Researcher: The target is an RNA 2',3'-cyclic phosphodiesterase from Nitrososphaerota, with this sequence: MGESRMKRELIRTFIAVDFDNPAIVSKVQDVQRELINSGIAMKPVEPQNLHVTLWFLGEIDQGRLNLVLENAGKVVFKPFDLKVEGVGYFPGGSRINVIWLGIKDPENGLKNILDQLLKKLTKLGFRYDERGFTPHLTIGRVKFIRDKQSAIQKLNKLRDLYFGEQHVDSFKVKKSTLTSRGPIYTDLLVVRAEGV

The binder is a nanobody that starts as: EVQLVESGGGVVQPGRSLRLSCAASGFTFSNYEMHWVRQAPGKGLEWIGNIWRSGSTDYNPSLKSLVTISRDDSTNTLYLQMNSLRAEDTAIYYCARVYDDGVNYFYDYWGKGTLVTVSS

A model of the two together, with the target as the first chain:
């Protein structure tokens, strides 16, 4: 099929680990409320959307998506724990667009999954931008802030807050569908750890 | 497809000024918020500043008096003007495009970078 008139639907695709530990979710919601009540107008990330992205693949056609699903399914890993601690913001300085939680990977579980994905997907022409990637858990998208100095002081007070540990026994390939009310994420594949 | 190409780097003496360019292609440049970031040898990434679609700018407070970001949507070019350069400004300078879907916000495409060396 080499006809130029064939149209391919593009699927916005990313690979991620979900964060669903109820204690972490509860603390995230407390922090979201505290930040909003202090004058940071933000859209909080809903509990079902809490995740850390390992690889944003972008908009790809069905054929390339099938390659991703096949190769991601071959990743083999053991369950591990991630530490969730620290509140930060991006891009920094006087600009607060995104508020996130820091993720530590003391068992190198995320690193192991990503290394396997790099080996499998780079050979297939998928690009990964490795510059400065630090895993993070987004909790809010900032719309505006009335008093930036006060907001920065509030965020700095939270920078060492400990949220808990997330047990990871799967990662997912997800589809993102952008709507007027934000993205809807659909799991295209669940890749489970050994023994799960 | 999406490409960002920085240029204008090189060796420059302390106290001098330098203007970096970032040529964009493969997307509608005027629709995107753009950032400049840098990485000094052996250090992590440091945010320099951004420019909105509107042309409004924000800067890292530690650099605010030394840098100016501008954009020319008719030529799809992003600029970084740096003044009074110091040895600690030696770094690779990158331009980056922002992905923003209302929840996720990150740099989805980066240039190769352009090296600026401030040395006497």
């Amino acid at each position: 099929m080499g006809e130029s008139r064939m149209k391919r639907e593009l699927i916005r695709t990313f690979i991620a680990v979900d964060f669903d530990n109820p204690a972490i979710v509860s603390k995230v919601q407390d922090v979201q409320r505290e930040l909003i009540n202090s004058g940071i107008a933000m859209k909080p990330v809903e509990p079902q959307n809490l995740h850390v992205t390992l690889w944003f693949l972008g908009e790809i056609d069905q054929g390339r998506l099938n390659l991703v699903l096949e190769n991601a399914g071959k990743v083999v890993f053991k369950p591990f724990d991630l530490k969730v601690e620290g509140v930060g913001y991006f891009p920094g300085g006087s600009r607060i667009n995104v508020i996130w939680l820091g993720i530590k990977d003391p068992e190198n579980g995320l690193k192991n999954i990503l290394d396997q994905l790099l080996k499998k997907l780079t050979k297939l022409g998928f690009r990964y931008d490795e510059r400065g990637f630090t895993p993070h858990l987004t909790i809010g998208r900032v719309k505006f802030i009335r008093d930036k100095q006060s907001a920065i002081q509030k965020l700095n007070k939270l920078r060492d807050l400990y949220f808990g540990e997330q047990h990871v026994d799967s990662f997912k390939v997800k589809k993102s569908t952008l709507t007027s009310r934000g993205p809807i994420y659909t799991d295209l594949l669940v890749v489970r750890a050994e023994g799960v | 497809e999406v490409q960002l190409v920085e240029s204008g780097g090189g060796v420059v003496q302390p106290g001098r000024s330098l203007r970096l360019s970032c040529a964009a292609s493969g997307f509608t440049f005027s629709n995107y918020e753009m950032h400049w970031v840098r990485q000094a040898p052996g250090k992590g990434l440091e945010w320099i500043g951004n420019i909105w679609r509107s042309g409004s700018t924000d800067y890292n407070p530690s650099l605010k008096s030394l840098v100016t970001i501008s954009r020319d949507d008719s030529t799809n070019t992003l600029y970084l003007q740096m003044n009074s350069l110091r040895a600690e400004d030696t770094a690779i300078y990158y331009c980056a495009r922002v992905y923003d879907d209302g929840v996720n916000y990150f740099y989805d495409y980066w240039g190769k970078g352009t090296l600026v060396t401030v040395s006497s």

Where does it sit?

Modeller: Numbering each chain sequentially, without an antibody scheme, CDR3 lies against target strands bearing R12, F56, F90, R141 and Y185. CDR2 and nearby framework meet the target loop from P91 to R95, while other framework residues reach target R131. All structures and binding outcomes here are computed, and none comes from an assay.

Researcher: Do W52F and V98I make the nanobody bind better?

Modeller: Yes, predicted binding goes up, and both are carried forward. In CDR2, F52 rests against target R95 as tryptophan did. Binder I98 grazes target F90, where valine had no steady contact, and binder Y105 gains a hydrogen bond to target R95. Either substitution could be responsible.

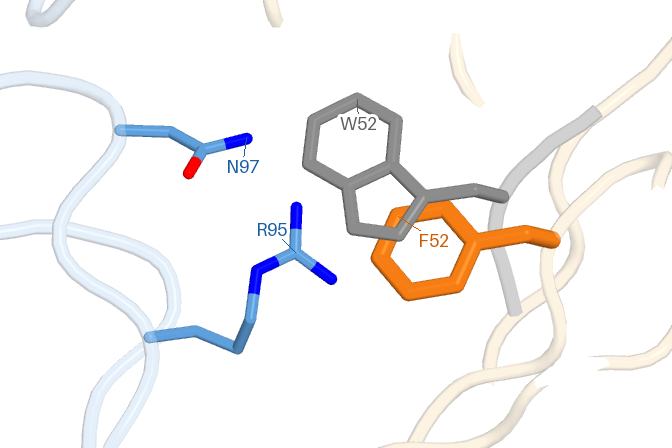
W52F beside target R95 and N97, with the old side chain gray, the new one orange and target residues blue. Throughout, dashed lines are the polar contacts of just the one model drawn; the text counts only contacts that most of the models share.

Researcher: Do D58N and F106L undermine the best design so far?

Modeller: No, the variant keeps pace in the predictions, but is not adopted. Binder N58 stays against target R95 without aspartate's salt bridge, while L106 in CDR3 keeps target F56 and adds T53. The pose shifts, and binder E33 also loses its salt bridge to target R95. Gains and losses may cancel.

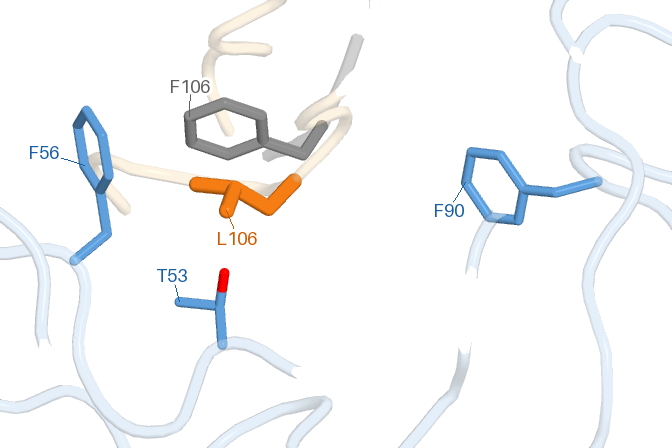
F106L with target T53, F56 and F90.

Researcher: Do Y99E and N104W weaken the interaction?

Modeller: Yes, the predicted interaction is far weaker. Binder Y99 hydrogen-bonded to target R12, and binder N104 brushed target R141 and Y185. The variant cannot be placed reliably, so contacts cannot say whether the new charge or the added bulk troubles CDR3.

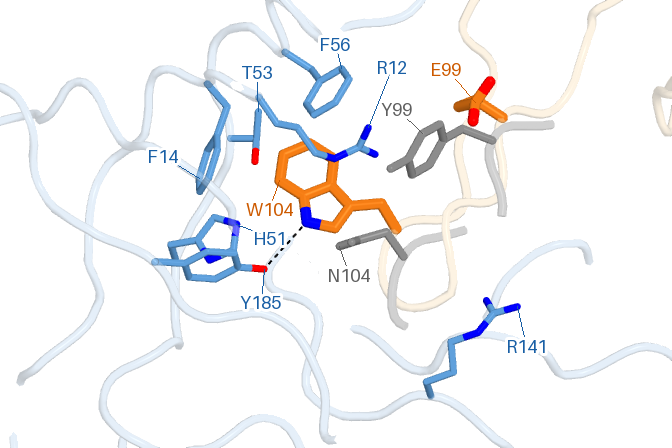
N104W and Y99E among target R12, F14, H51, F56, R141 and Y185.

Researcher: If we swap in F52E, Y99F and F106P, does the binder hold on any differently?

Modeller: Yes, it is predicted to lose much of its hold, and its placement is uncertain. The old side chains met target R95, R12 and F56, respectively. Two rings and a hydrogen-bonding hydroxyl disappear together, and proline constrains the backbone, so several causes are plausible.

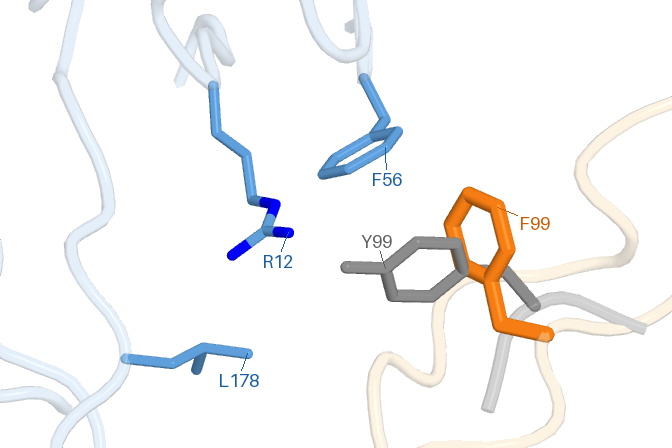
Y99F laid onto the earlier pose, near target R12, F56 and L178.

Researcher: Do D58Q, G102Y and V103E improve binding?

Modeller: No, computed binding is far worse, with no dependable pose. Binder D58 formed a salt bridge with target R95, binder G102 skimmed target R141, and binder V103 leaned on target P183. A ring replacing glycine might crowd CDR3, and glutamate may suit a proline contact poorly.

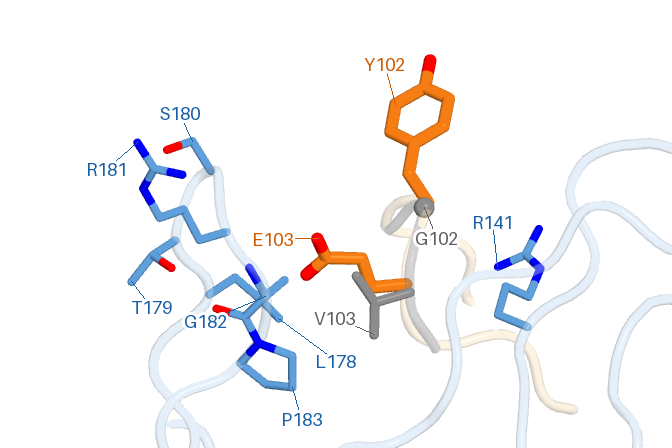
V103E and G102Y laid onto the earlier pose, near target R141, L178 and P183.

Researcher: Do D101E and V103E undercut what the binder already does well?

Modeller: Yes, they severely undercut predicted binding, leaving no trustworthy arrangement. Binder D101 and V103 touched target L178 and P183, respectively. Longer acidic side chains may fit those nonpolar neighbours badly. V103E appears in both this setback and the previous one, but never alone.

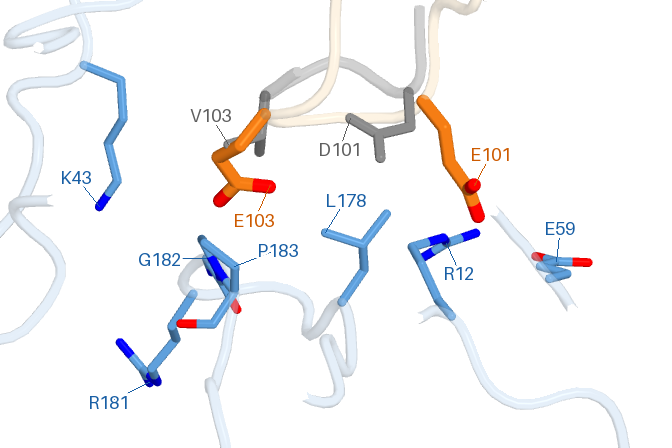
V103E and D101E laid onto the earlier pose, near target R12, L178 and P183.

Researcher: Do F29I, D58N and F106L weaken the interaction?

Modeller: No, the modelled interaction tightens greatly, and all three are carried forward. In a shifted pose, binder N58 trades the salt bridge with target R95 for hydrogen bonds to the backbone of target G92 and S94 and to the S94 side chain. Its amide can both donate and accept, which plausibly suits this loop. Binder L106 again adds target T53 to F56, and binder N50 and F52 reach target P91.

Only F29I separates this from the earlier D58N and F106L variant, so it matters in this combination. Yet neither residue at that CDR1 position steadily touches the target, so its effect is presumably indirect.

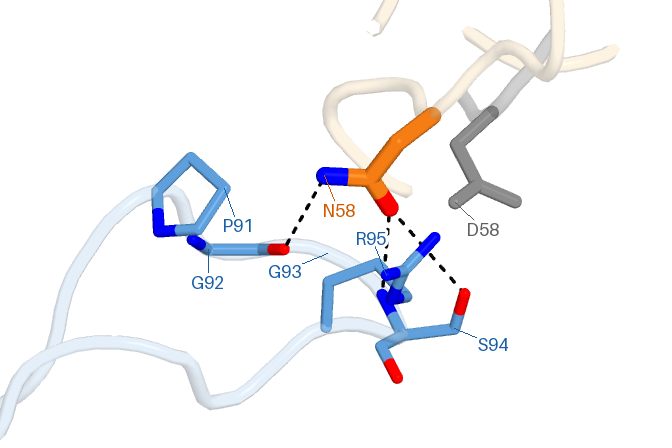
D58N beside the target loop from P91 to R95.

Researcher: With G102E and D108N swapped in, does the hold change?

Modeller: Yes, the predicted hold is far poorer, and no pose is convincing. Binder G102 lay just within reach of target R141, while binder D108 touched target F56 and made a backbone hydrogen bond to target R127. An acid near arginine looks attractive, but CDR3 may need glycine's flexibility, or the charge at 108.

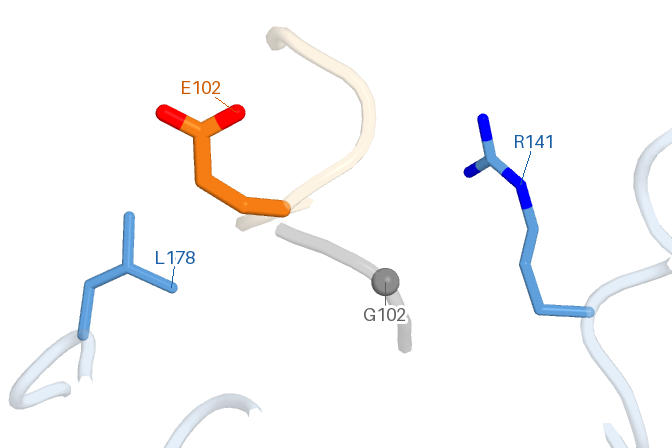
G102E laid onto the earlier pose, near target R141 and L178.

Researcher: Do F52Y and N58D make it bind better?

Modeller: No, it is predicted to bind far worse. Binder Y52 gains hydrogen bonds to target R95 and N97 but leaves P91. Binder D58 recovers the salt bridge with target R95 but loses the bonds to G92 and S94. The new polar contacts apparently cannot replace a close fit along the loop.

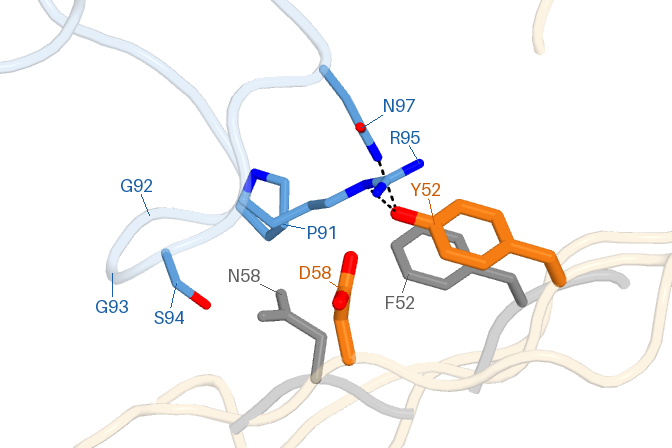
N58D and F52Y with target P91 to R95 and N97.

Researcher: Do Y59N and D101S undermine the best design so far?

Modeller: Yes, expected binding falls steeply. Binder Y59 only grazed target G93, whereas binder D101 met target P183 and hydrogen-bonded to Y185. Serine may be too short for that bond, though without a reliable structure this is conjecture.

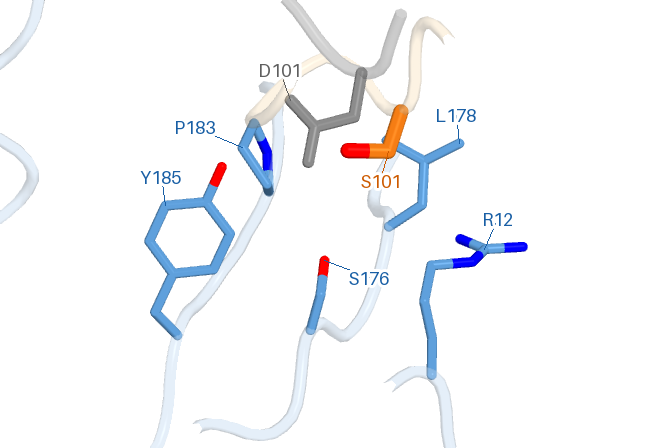
D101S laid onto the earlier pose, near target S176, P183 and Y185.

Researcher: Do G102S and Y105F loosen the interaction?

Modeller: Yes, it is much looser in the predictions. Binder G102 lightly touched target R141, and binder Y105 nestled against target F90 and V98. These modest substitutions add a small side chain and remove a hydroxyl, yet the pose becomes uncertain. The contacts do not explain so large a loss.

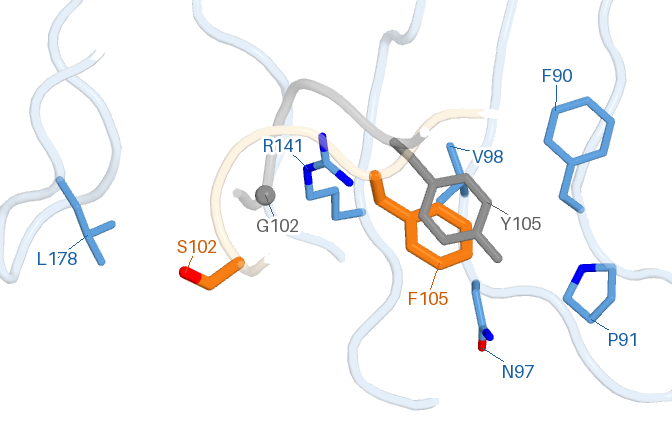
Y105F and G102S with target F90, N97, V98 and R141.

Researcher: If we swap in F52W and Y99F, does the binder grip differently?

Modeller: Yes, its modelled grip is far weaker. Binder F99 keeps tyrosine's contacts with target R12 and F56. Binder W52 stays on target R95 but exchanges P91 for N97. Elsewhere, binder W47 and N50 lose target G93 and P91, and binder V103 loses its backbone hydrogen bond to target T138. The same losses accompanied F52Y with N58D, suggesting that larger rings disturb this pose, though neither variant isolates that.

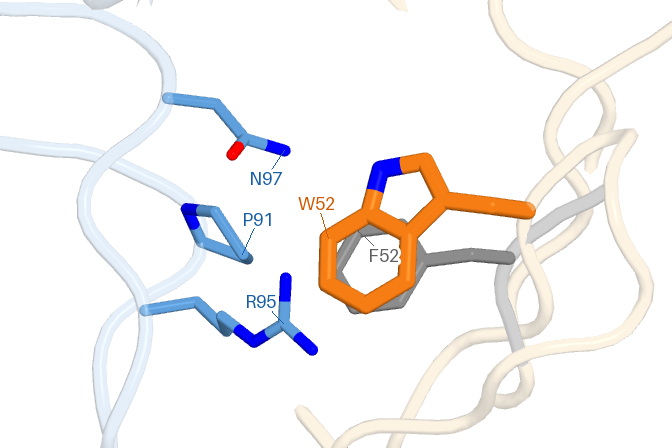
F52W with target P91, R95 and N97.

Researcher: Do R53K and N104I improve binding?

Modeller: Yes, predicted binding rises, and both are carried forward. Binder N104 hydrogen-bonded to target H51, T53 and Y185; isoleucine instead sits among target F14, H51, F56 and Y185. A branched hydrocarbon plausibly suits those rings better than an amide. Binder Y99 also regains its hydrogen bond to target R12. Binder position 53 has no steady contact before or after, but its contribution cannot be excluded.

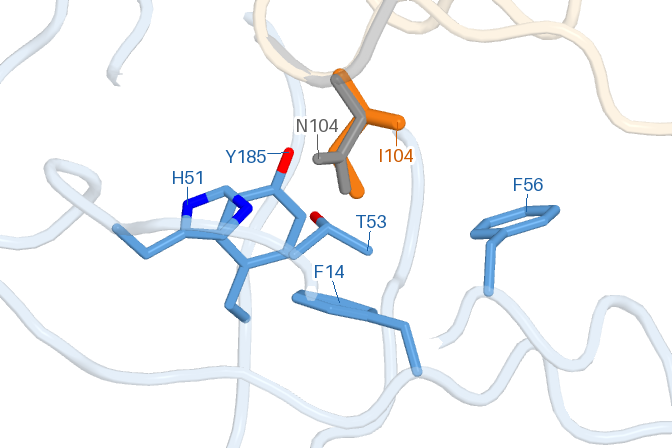
N104I among target F14, H51, T53, F56 and Y185.

Researcher: Do N58D, I104N and L106F undermine what the design does well?

Modeller: Yes, these reversions cut computed binding sharply. Binder D58 exchanges the loop hydrogen bonds for the salt bridge with target R95. Binder N104 gives up the aromatic cluster for a hydrogen bond to target Y185, and binder F106 keeps target F56 but loses T53. The pose shifts, and binder E33 pairs with target R95 again, so salt bridges there seem poor compensation.

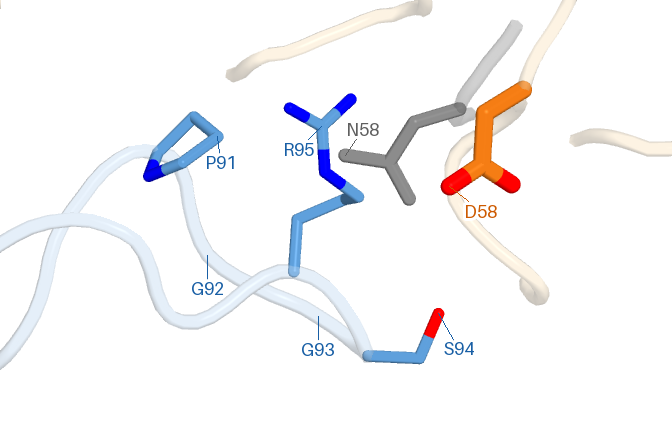
N58D beside target P91, G92, G93, S94 and R95.

Researcher: Do F52Y, G102N and Y109R weaken the interaction?

Modeller: Yes, it is predicted to weaken greatly. Binder Y52 again leaves target P91 and hydrogen-bonds to N97, while binder N102 presses more fully on target R141 than glycine did. Binder R109 loses tyrosine's contact with target R127, and the backbone bond from binder D108 to that residue goes too. Repulsion between the arginines is one possible cause.

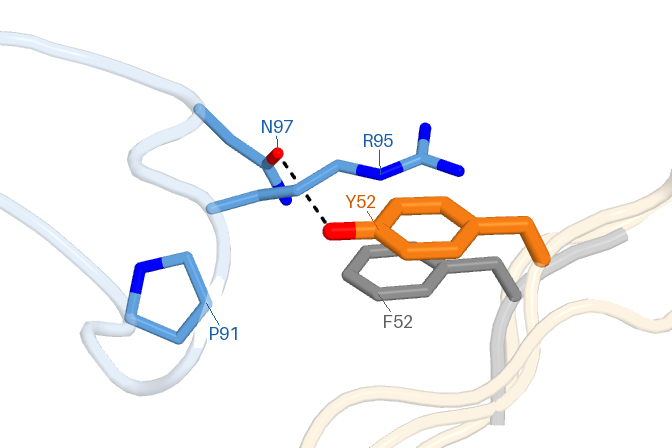
F52Y with target P91, R95 and N97.

Researcher: With D101L and Y105S, does the binder hold on any differently?

Modeller: Yes, it is expected to hold far less well, and no clear pose emerges. Leucine cannot make binder D101's hydrogen bond to target Y185, and serine lacks the ring that binder Y105 laid against target F90 and V98. Either loss could matter.

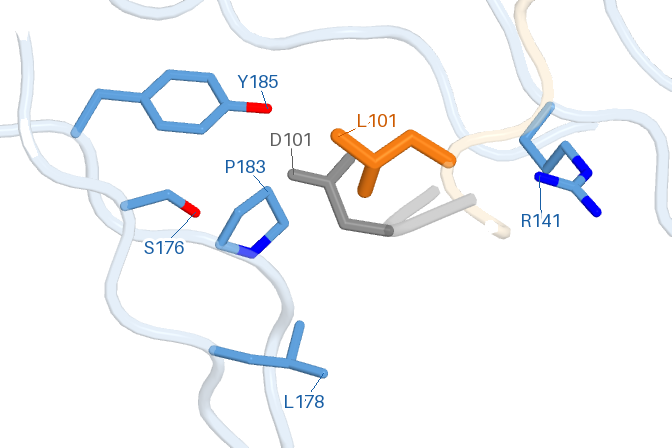
D101L laid onto the earlier pose, near target L178, P183 and Y185.

Researcher: Which design is best overall?

Modeller: The one carrying F29I, W52F, R53K, D58N, V98I, N104I and F106L. It is predicted to bind far better than the start, with a confidently modelled interface. Its sequence is: EVQLVESGGGVVQPGRSLRLSCAASGFTISNYEMHWVRQAPGKGLEWIGNIFKSGSTNYNPSLKSLVTISRDDSTNTLYLQMNSLRAEDTAIYYCARIYDDGVIYLYDYWGKGTLVTVSS

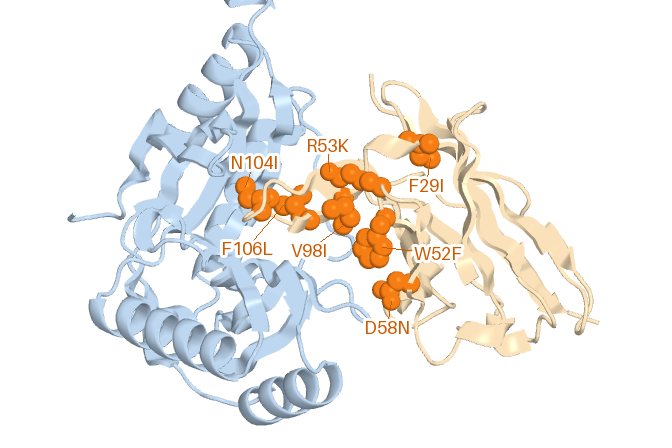
The whole final complex, with the target pale blue, the binder pale orange and side chains that differ from the start as orange spheres.

Researcher: What does this target want from a binder?

Modeller: Along the target loop from P91 to R95, the predictions favor phenylalanine at binder 52 and a small, hydrogen-bonding amide at 58. Around target F56, they favor aliphatic side chains at binder 104 and 106. They also favor isoleucine at binder 29, for unclear reasons.

The favored CDR3 keeps Y99 against target R12, Y105 against target F90, acidic D100 and D101 for target R141 and Y185, glycine at 102, and nonpolar V103 against target P183. Binder D108 and Y109 meet target R127, while framework L45, Y94 and W110 surround target R131.

The predictions argue against glutamate at binder 99 or 101 to 103, any replacement of G102 or Y105, arginine at 109, larger rings at 52, and trading the loop hydrogen bonds for a salt bridge. Those substitutions all come in combinations, so each warning is an inference.